Target, a VOC domain-containing protein: MFSHIMVGANDIQQSKTFYDAILGAMGYEPGVLDEKGRCFYFTKSGIFALSKPINGESACHGNGSTIGFSAESTEIADAWHAAGVANGGTTCEEPPAIREGAIGQLYLAYLRDPSGNKVCAVHRVS

Starting design, a 72-residue minibinder: SPNFPKYYSQERMVEILAYALSKPYKPLAFYRAFRDLMLQFLKYVEEQGSPYYDEVKAQFEEMERRYQEKAQ

A model of the two together, with the target as the first chain:
Amino acid sequence: MFSHIMVGANDIQQSKTFYDAILGAMGYEPGVLDEKGRCFYFTKSGIFALSKPINGESACHGNGSTIGFSAESTEIADAWHAAGVANGGTTCEEPPAIREGAIGQLYLAYLRDPSGNKVCAVHRVS
Amino acid sequence: SPNFPKYYSQERMVEILAYALSKPYKPLAFYRAFRDLMLQFLKYVEEQGSPYYDEVKAQFEEMERRYQEKAQ
């Protein structure tokens, strides 16, 4: 569906430390920096990227937005969450748990990254 | 400071880390993320005098072994 997702970062290295940890827990390679200091995670399903805002202002989260990462199990979703909290993320919403969704039961874990972007790990239980 | 007690029981943390050890993932970042998490948790269970200390220590030593193999 998506070619790429780009999120704002106030400190690229701090955000890279966070995303290397949570995406590493899901089996992805570390992010790569380009010549402009942007950080890219190249995957078979698309690109996730970090950049300082072009306008020079502080990065902020898109209010009401969430970026979901697929987890192969509830254990990986918990590992994702634990790795993020250990590496500069903060928990938000409710703790990792099953939630009833439109297409069945989902196991969801939520974090805010070091710049305040909301992310989640999602495993479809049923 | 560690946030483990806020979100996970010691038993659940042991289960998460055991599951990670069961995975055949190849990226060095996977092993780095879990090695560092295991080290933090090992220090925590040691400080608490937990009955899980020996199991967590064994998990950490195995992840350290895999991390060193991966780093070569």

The site on the target centered on helical surfaces rich in small residues, including Gly24, Ala25, Ala79, Ala82, Ala83 and Ala86, with the larger nonpolar Ile76 and Val85 among them. The acidic Glu29, Glu72, Glu75 and Asp78 also belonged to the site, as did a loop running from Gly27 to Pro30.

All structures here were modelled, and every effect on binding came from a computed interface score rather than an experiment. Each design made one replacement in the reference, meaning the best binder up to that point. The first reference was the starting design, which could not be placed on the target with confidence.

## Design 1: Gln40Asn

Gln40Asn, in the binder's second helix, was computed to be unfavorable. The replacement kept the amide but shortened the side chain by one carbon. Neither version had a reliable position on the target, so contacts could not explain the result. Shorter reach and the lower helix propensity of asparagine were both possible causes.

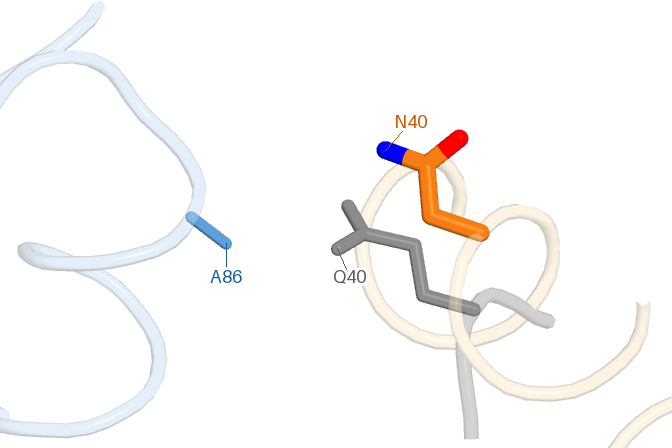
Gln40Asn near target Ala86, with the old side chain in gray, the new one in orange and the target in blue. Only one of the repeated predictions is pictured each time, with dashes for its possible hydrogen bonds; the text counts only contacts that most of the models share.

## Design 2: Phe30Val

Phe30Val, also in the second helix, scored below the reference. A large aromatic ring gave way to a small side chain branched at its beta carbon. The binding mode was uncertain both before and after, and the loss of nonpolar surface was only a plausible explanation.

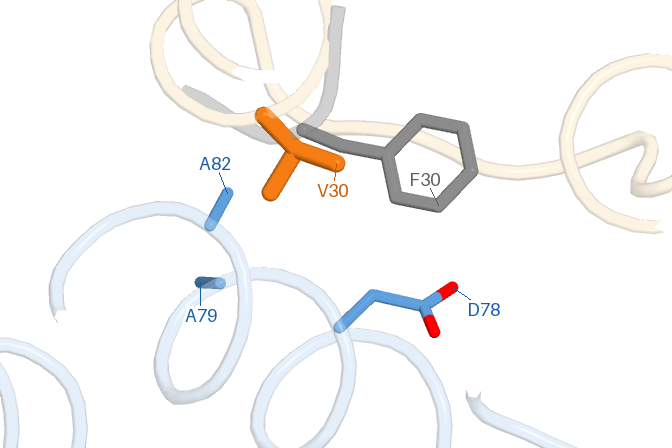
Phe30Val with the binders superposed, beside target Asp78, Ala79 and Ala82.

## Design 3: Arg12Trp

In the first helix, Arg12Trp was predicted to weaken binding. It exchanged a flexible, positively charged side chain for a bulky, neutral one. Giving up a positive charge may have been costly against a site with several acidic residues, although neither model was dependable enough to show this.

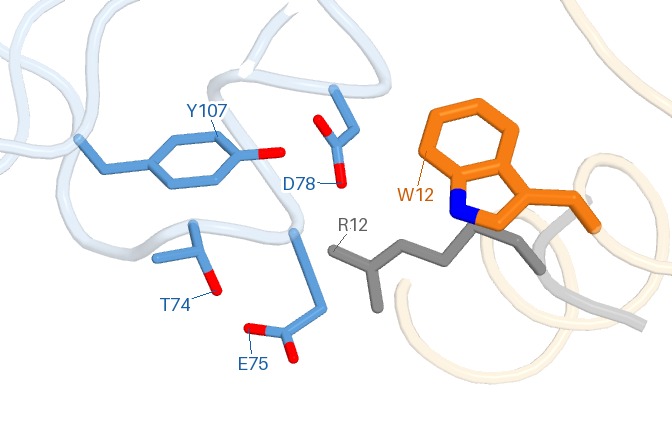
Arg12Trp shown with target Thr74, Glu75, Asp78 and Tyr107.

## Design 4: Tyr8Asn

Tyr8Asn, in the loop before the first helix, was inferior by the score. Asparagine can form hydrogen bonds, as tyrosine can, but has neither its reach nor its flat ring. With both binders uncertainly placed, the drop could not be traced to a particular contact.

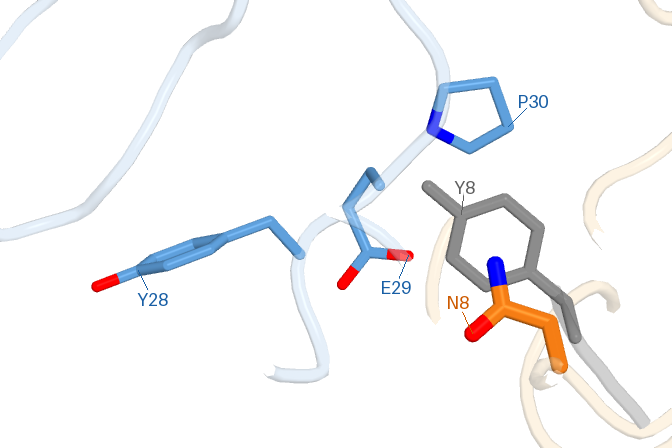
Tyr8Asn in an overlay of the binders, with target Tyr28, Glu29 and Pro30.

## Design 5: Ala29His

Ala29His, early in the second helix, scored about level with the reference. No trustworthy contacts could be assigned to the alanine, whereas the histidine hydrogen-bonded to target Glu29 and lay against Pro30. These plausible contacts brought no clear gain, and the starting design remained the reference.

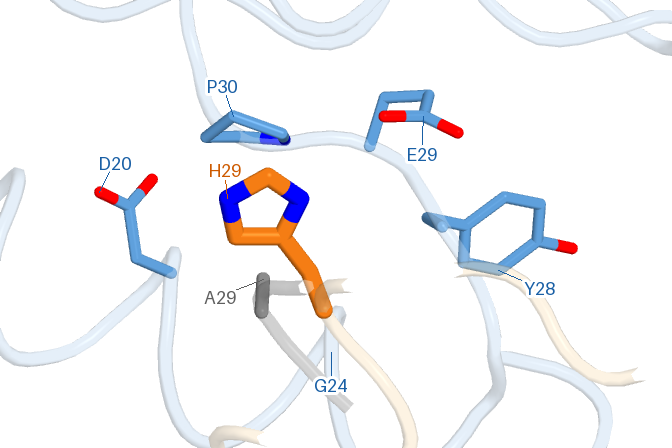
Ala29His among target Asp20, Gly24, Tyr28, Glu29 and Pro30.

## Design 6: Phe30Asn

Phe30Asn was computed to be unfavorable. Again, neither complex was modelled with confidence. A small polar residue had now fared like the small nonpolar valine, which suggested that the size or shape of the ring mattered at this position.

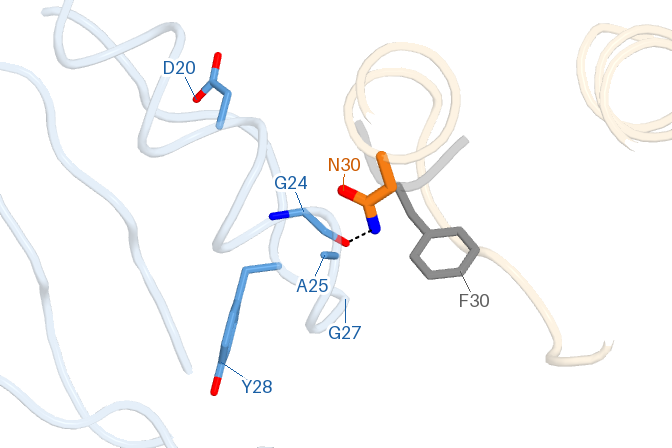
Phe30Asn with target Asp20, Gly24, Ala25, Gly27 and Tyr28.

## Design 7: Lys23Leu

Lys23Leu, in the loop between the first and second helices, was predicted to strengthen binding greatly. The binder now took a defined position, in which Leu23 just grazed target Glu72 and Ile76. A nonpolar side chain may have suited the neighborhood of Ile76 better than a charged one, but such light contact hardly explained so large a gain. This design became the reference.

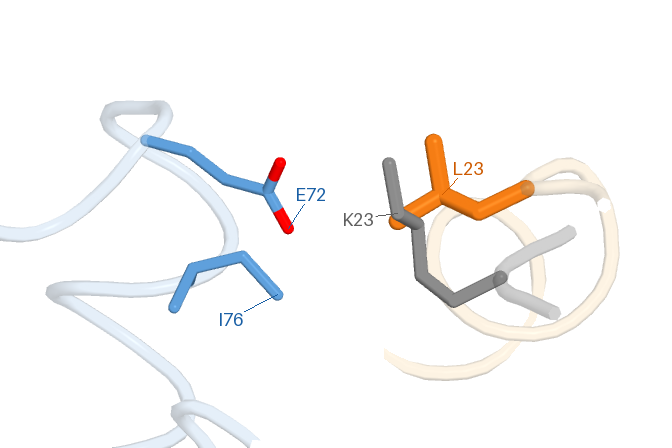
Lys23Leu beside target Glu72 and Ile76.

## Design 8: Pro5Gly

Pro5Gly, in the binder's N-terminal loop, scored far below the new reference. Neither residue made lasting contact with the target, so the cause was probably indirect. Proline restricts the backbone while glycine frees it, and the replacement may have loosened a loop whose other residues did meet the target.

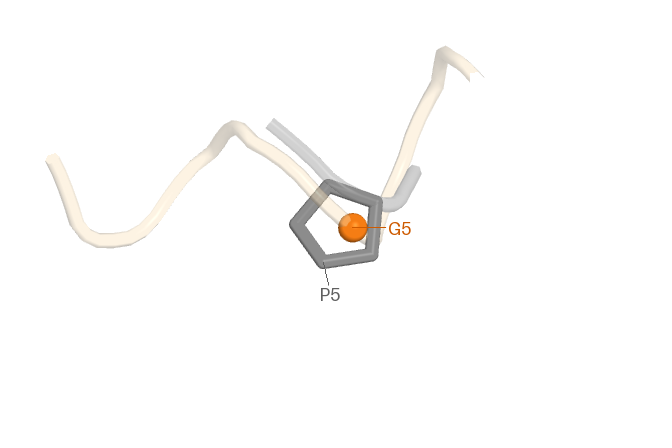
Pro5Gly with the binders superposed and no target residue near enough to be drawn.

## Design 9: Phe4Arg

In the same loop, Phe4Arg was computed to be strongly unfavorable. Phe4 had rested on target Ala86, and with arginine there the binder could no longer be placed reliably. The methyl group of an alanine offers nothing to a charged side chain, so a chemical mismatch was a reasonable inference.

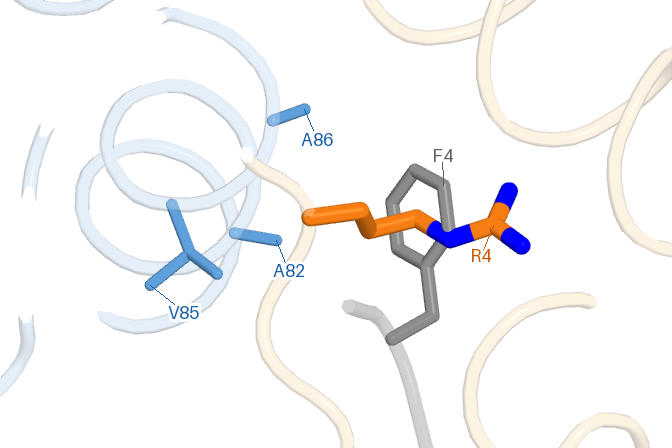
Phe4Arg overlaid on the reference complex, near target Ala82, Val85 and Ala86.

## Design 10: Tyr8Phe

Tyr8Phe was predicted to weaken binding sharply. Tyr8 had formed hydrogen bonds with the backbone and side chain of target Asp78 while packing against Asp78 and Ala82. The replacement removed only the hydroxyl group, yet the binding mode became uncertain. Taken with the asparagine result, this suggested a need for a hydrogen-bonding group held at the far end of a ring.

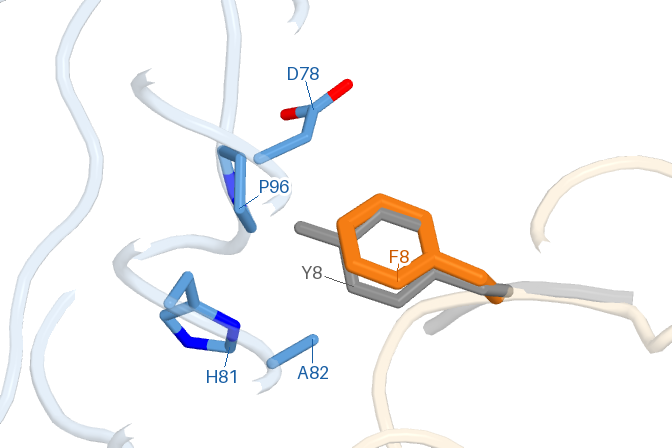
Tyr8Phe overlaid on the reference complex, with target Asp78, His81, Ala82 and Pro96.

## Design 11: Ala29Gly

Ala29Gly was inferior to the reference by the score. Alanine had packed against target Glu29. Glycine instead made a backbone hydrogen bond to that residue, and binder Phe30 gained contact with target Gly27. These additions apparently did not make up for the missing methyl group, perhaps because glycine also tends to destabilize a helix.

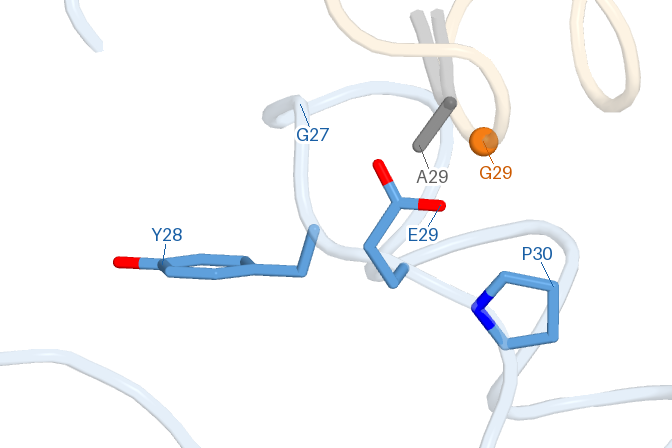
Ala29Gly beside target Gly27, Tyr28, Glu29 and Pro30.

## Design 12: Phe30Leu

The Phe30Leu design scored far below the reference. Phe30 had lain against target Ile76, and the leucine variant had no well-defined position on the target. Leucine is hydrophobic and well suited to helices, so those properties alone appeared insufficient. The broad, flat face of the ring was the likelier requirement.

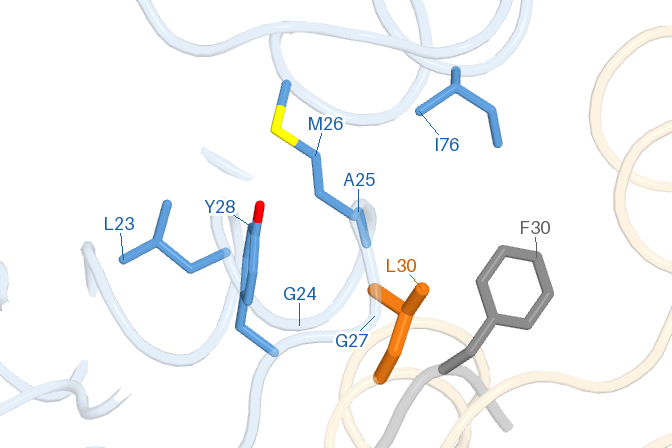
Phe30Leu overlaid on the reference complex, with target residues Leu23 through Tyr28 and Ile76.

## Design 13: Phe34Met

Phe34Met, in the second helix, was computed to be favorable. Phenylalanine had touched target Ala25, Ile76 and Ala79, of which methionine kept the alanines. Elsewhere, binder Phe30 gained contact with target Ala25, binder Leu37 met target Ala82, and binder Gln40 formed a hydrogen bond to the backbone of target Ala86.

The slimmer, flexible side chain may have let the whole helix settle more closely. Met34 was carried forward with Leu23 in the new reference.

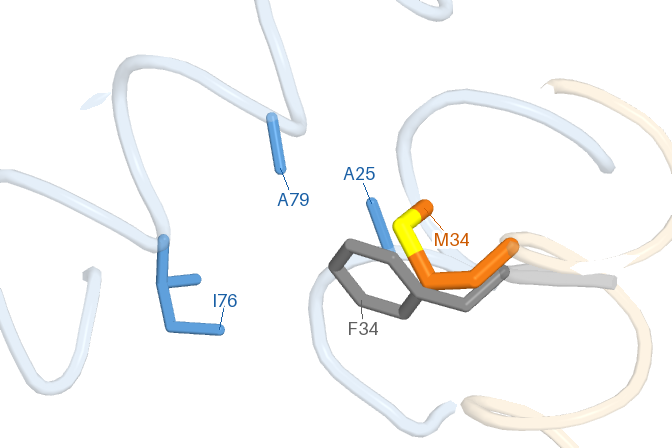
Phe34Met shown with target Ala25, Ile76 and Ala79.

## Design 14: Tyr19Gly

Tyr19Gly, in the first helix, was far superior by the score. Tyrosine had packed against target Glu75, which glycine only brushed, and binder Leu23 now packed there instead. Contacts were lost between binder Ile16 and target Ala79, and between binder Arg32 and target Pro30.

Glycine usually carries a cost in a helix, so the gain suggested that the ring had been crowding the interface, though the contacts did not establish this. The design became the reference, carrying Gly19, Leu23 and Met34.

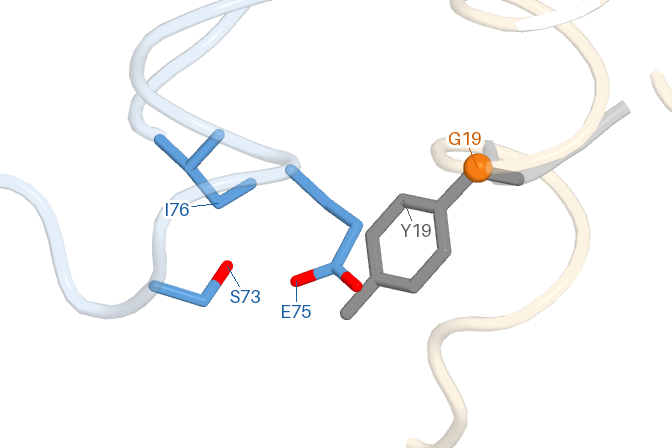
Tyr19Gly near target Ser73, Glu75 and Ile76.

## Design 15: Lys26Arg

Lys26Arg, in the loop leading into the second helix, left predicted binding essentially unchanged. Both side chains formed a salt bridge with target Glu72, and binder Pro27 gained a contact with target Gly27. Either positive group seemed able to serve, and the reference kept lysine.

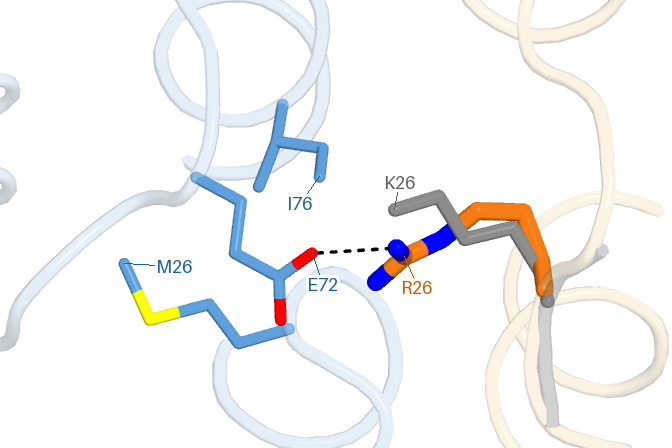
Lys26Arg with target Met26, Glu72 and Ile76.

## Design 16: Phe30Ile

Phe30Ile was predicted to weaken binding greatly. Where phenylalanine had touched target Ala25 and Ile76, isoleucine lay against Met26 and Gly27. Binder Lys26 also lost its salt bridge to target Glu72, and binder Ala29 lost its packing against target Tyr28 and Glu29. The ring therefore appeared to help seat this whole stretch of the binder, a role consistent with the losses for valine, asparagine and leucine.

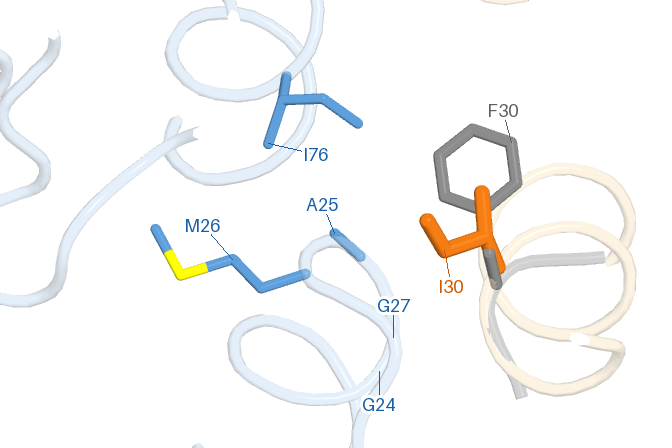
Phe30Ile among target Gly24, Ala25, Met26, Gly27 and Ile76.

## Design 17: Phe4Tyr

Phe4Tyr was computed to be roughly neutral and was not kept. Unlike phenylalanine, which rested on target Ala86, tyrosine held no persistent contact. Hydrogen bonds from binder Asn3 and Gln40 to the target backbone at Val85 and Ala86, respectively, also disappeared. The contacts did not explain the unchanged result, which hinted that arginine's earlier penalty came from its charge or lack of a ring more than from losing Ala86.

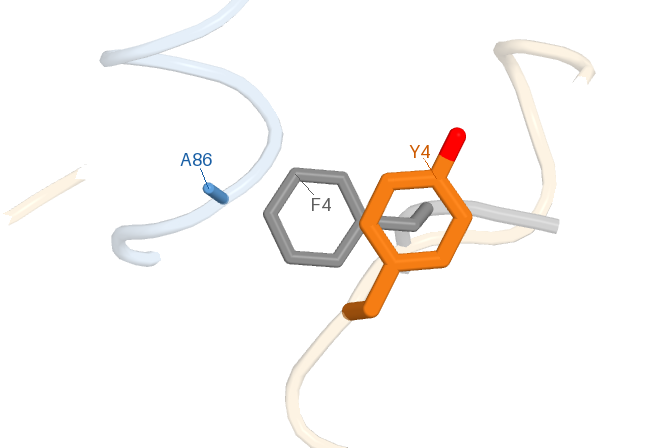
Phe4Tyr next to target Ala86.

## Design 18: Tyr7Ser

Tyr7Ser, in the N-terminal loop, scored on a par with the reference. Tyrosine had reached target Val85 and Thr91, while serine touched only Val85. The ring thus seemed dispensable here, in contrast to the demands of the neighboring position 8. The reference was retained.

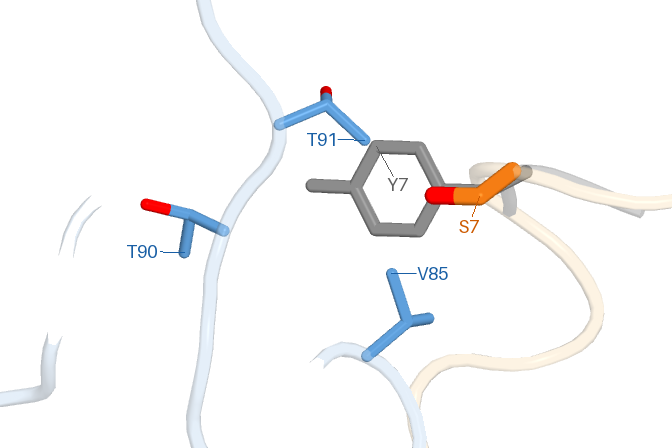
Tyr7Ser shown with target Val85, Thr90 and Thr91.

## Design 19: Ala29Ser

Ala29Ser made no appreciable difference to the score. Alanine had packed along target Gly27, Tyr28 and Glu29, whereas serine hydrogen-bonded to the backbone of Gly27 and Tyr28 and still touched Glu29. Binder Pro27 gained contact with target Gly27, but binder Gln40 lost its hydrogen bond to target Ala86. Gains and losses may have cancelled, and alanine stayed.

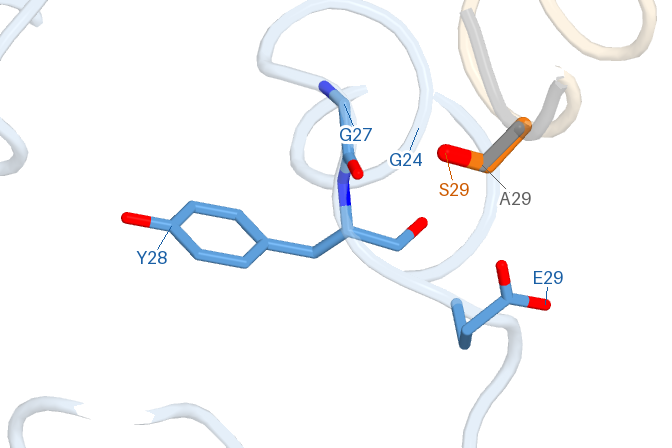
Ala29Ser beside target Gly24, Gly27, Tyr28 and Glu29.

## The final design and the target's preferences

Design 14, which combined Tyr19Gly, Lys23Leu and Phe34Met, was the best of the series. It scored far above the starting design, and its interface was predicted with confidence.

Final sequence: SPNFPKYYSQERMVEILAGALSLPYKPLAFYRAMRDLMLQFLKYVEEQGSPYYDEVKAQFEEMERRYQEKAQ

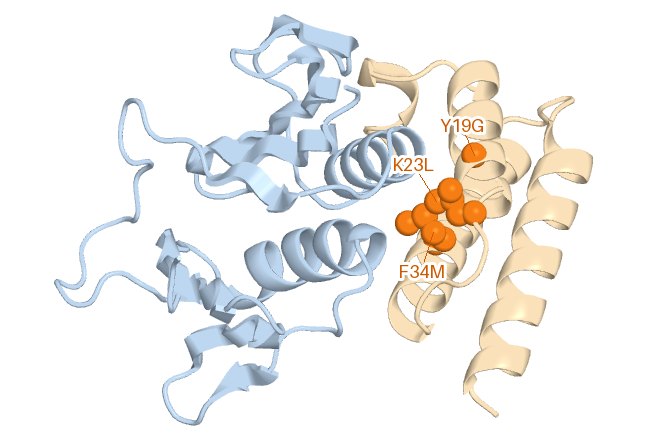
The whole final complex, with the target in pale blue, the binder in pale orange and the side chains that differ from the start as orange spheres.

The predictions favored a nonpolar binder face fitted to the target's alanine-rich helices. Binder Phe30 lay on target Ala25 and Ile76, Met34 on Ala25 and Ala79, and Leu23 on Glu75 and Ile76. Binder Met13, Ile16, Ala33 and Leu37 extended this face, although they were never varied. Bulk had to suit the position: phenylalanine outscored every alternative tried at 30, yet methionine was preferred to a ring at 34, and glycine to a ring at 19.

Around that face, the favored design placed polar groups with enough reach to meet their partners. Binder Tyr8, earlier paired with target Asp78, hydrogen-bonded to His81 in the final model, and binder Gln40 bonded to target Asn87 and the backbone of Ala86. Binder Arg12, Lys26 and Arg32 formed salt bridges with target Asp78, Glu72 and Glu29, respectively. There was room for tyrosine at binder position 4, serine at 7 or 29, and arginine at 26.

The replacements to avoid, by these predictions, were smaller side chains at binder position 30, loss of the tyrosine hydroxyl at 8, arginine at 4, and glycine at 5 or 29. Tryptophan at 12 and asparagine at 40 were also disfavored, though tested only on the uncertainly placed starting design. Above all, the predictions favored keeping Phe30, Tyr8, Pro5 and an aromatic residue at 4, together with leucine at 23, a flexible methionine at 34 and minimal bulk at 19.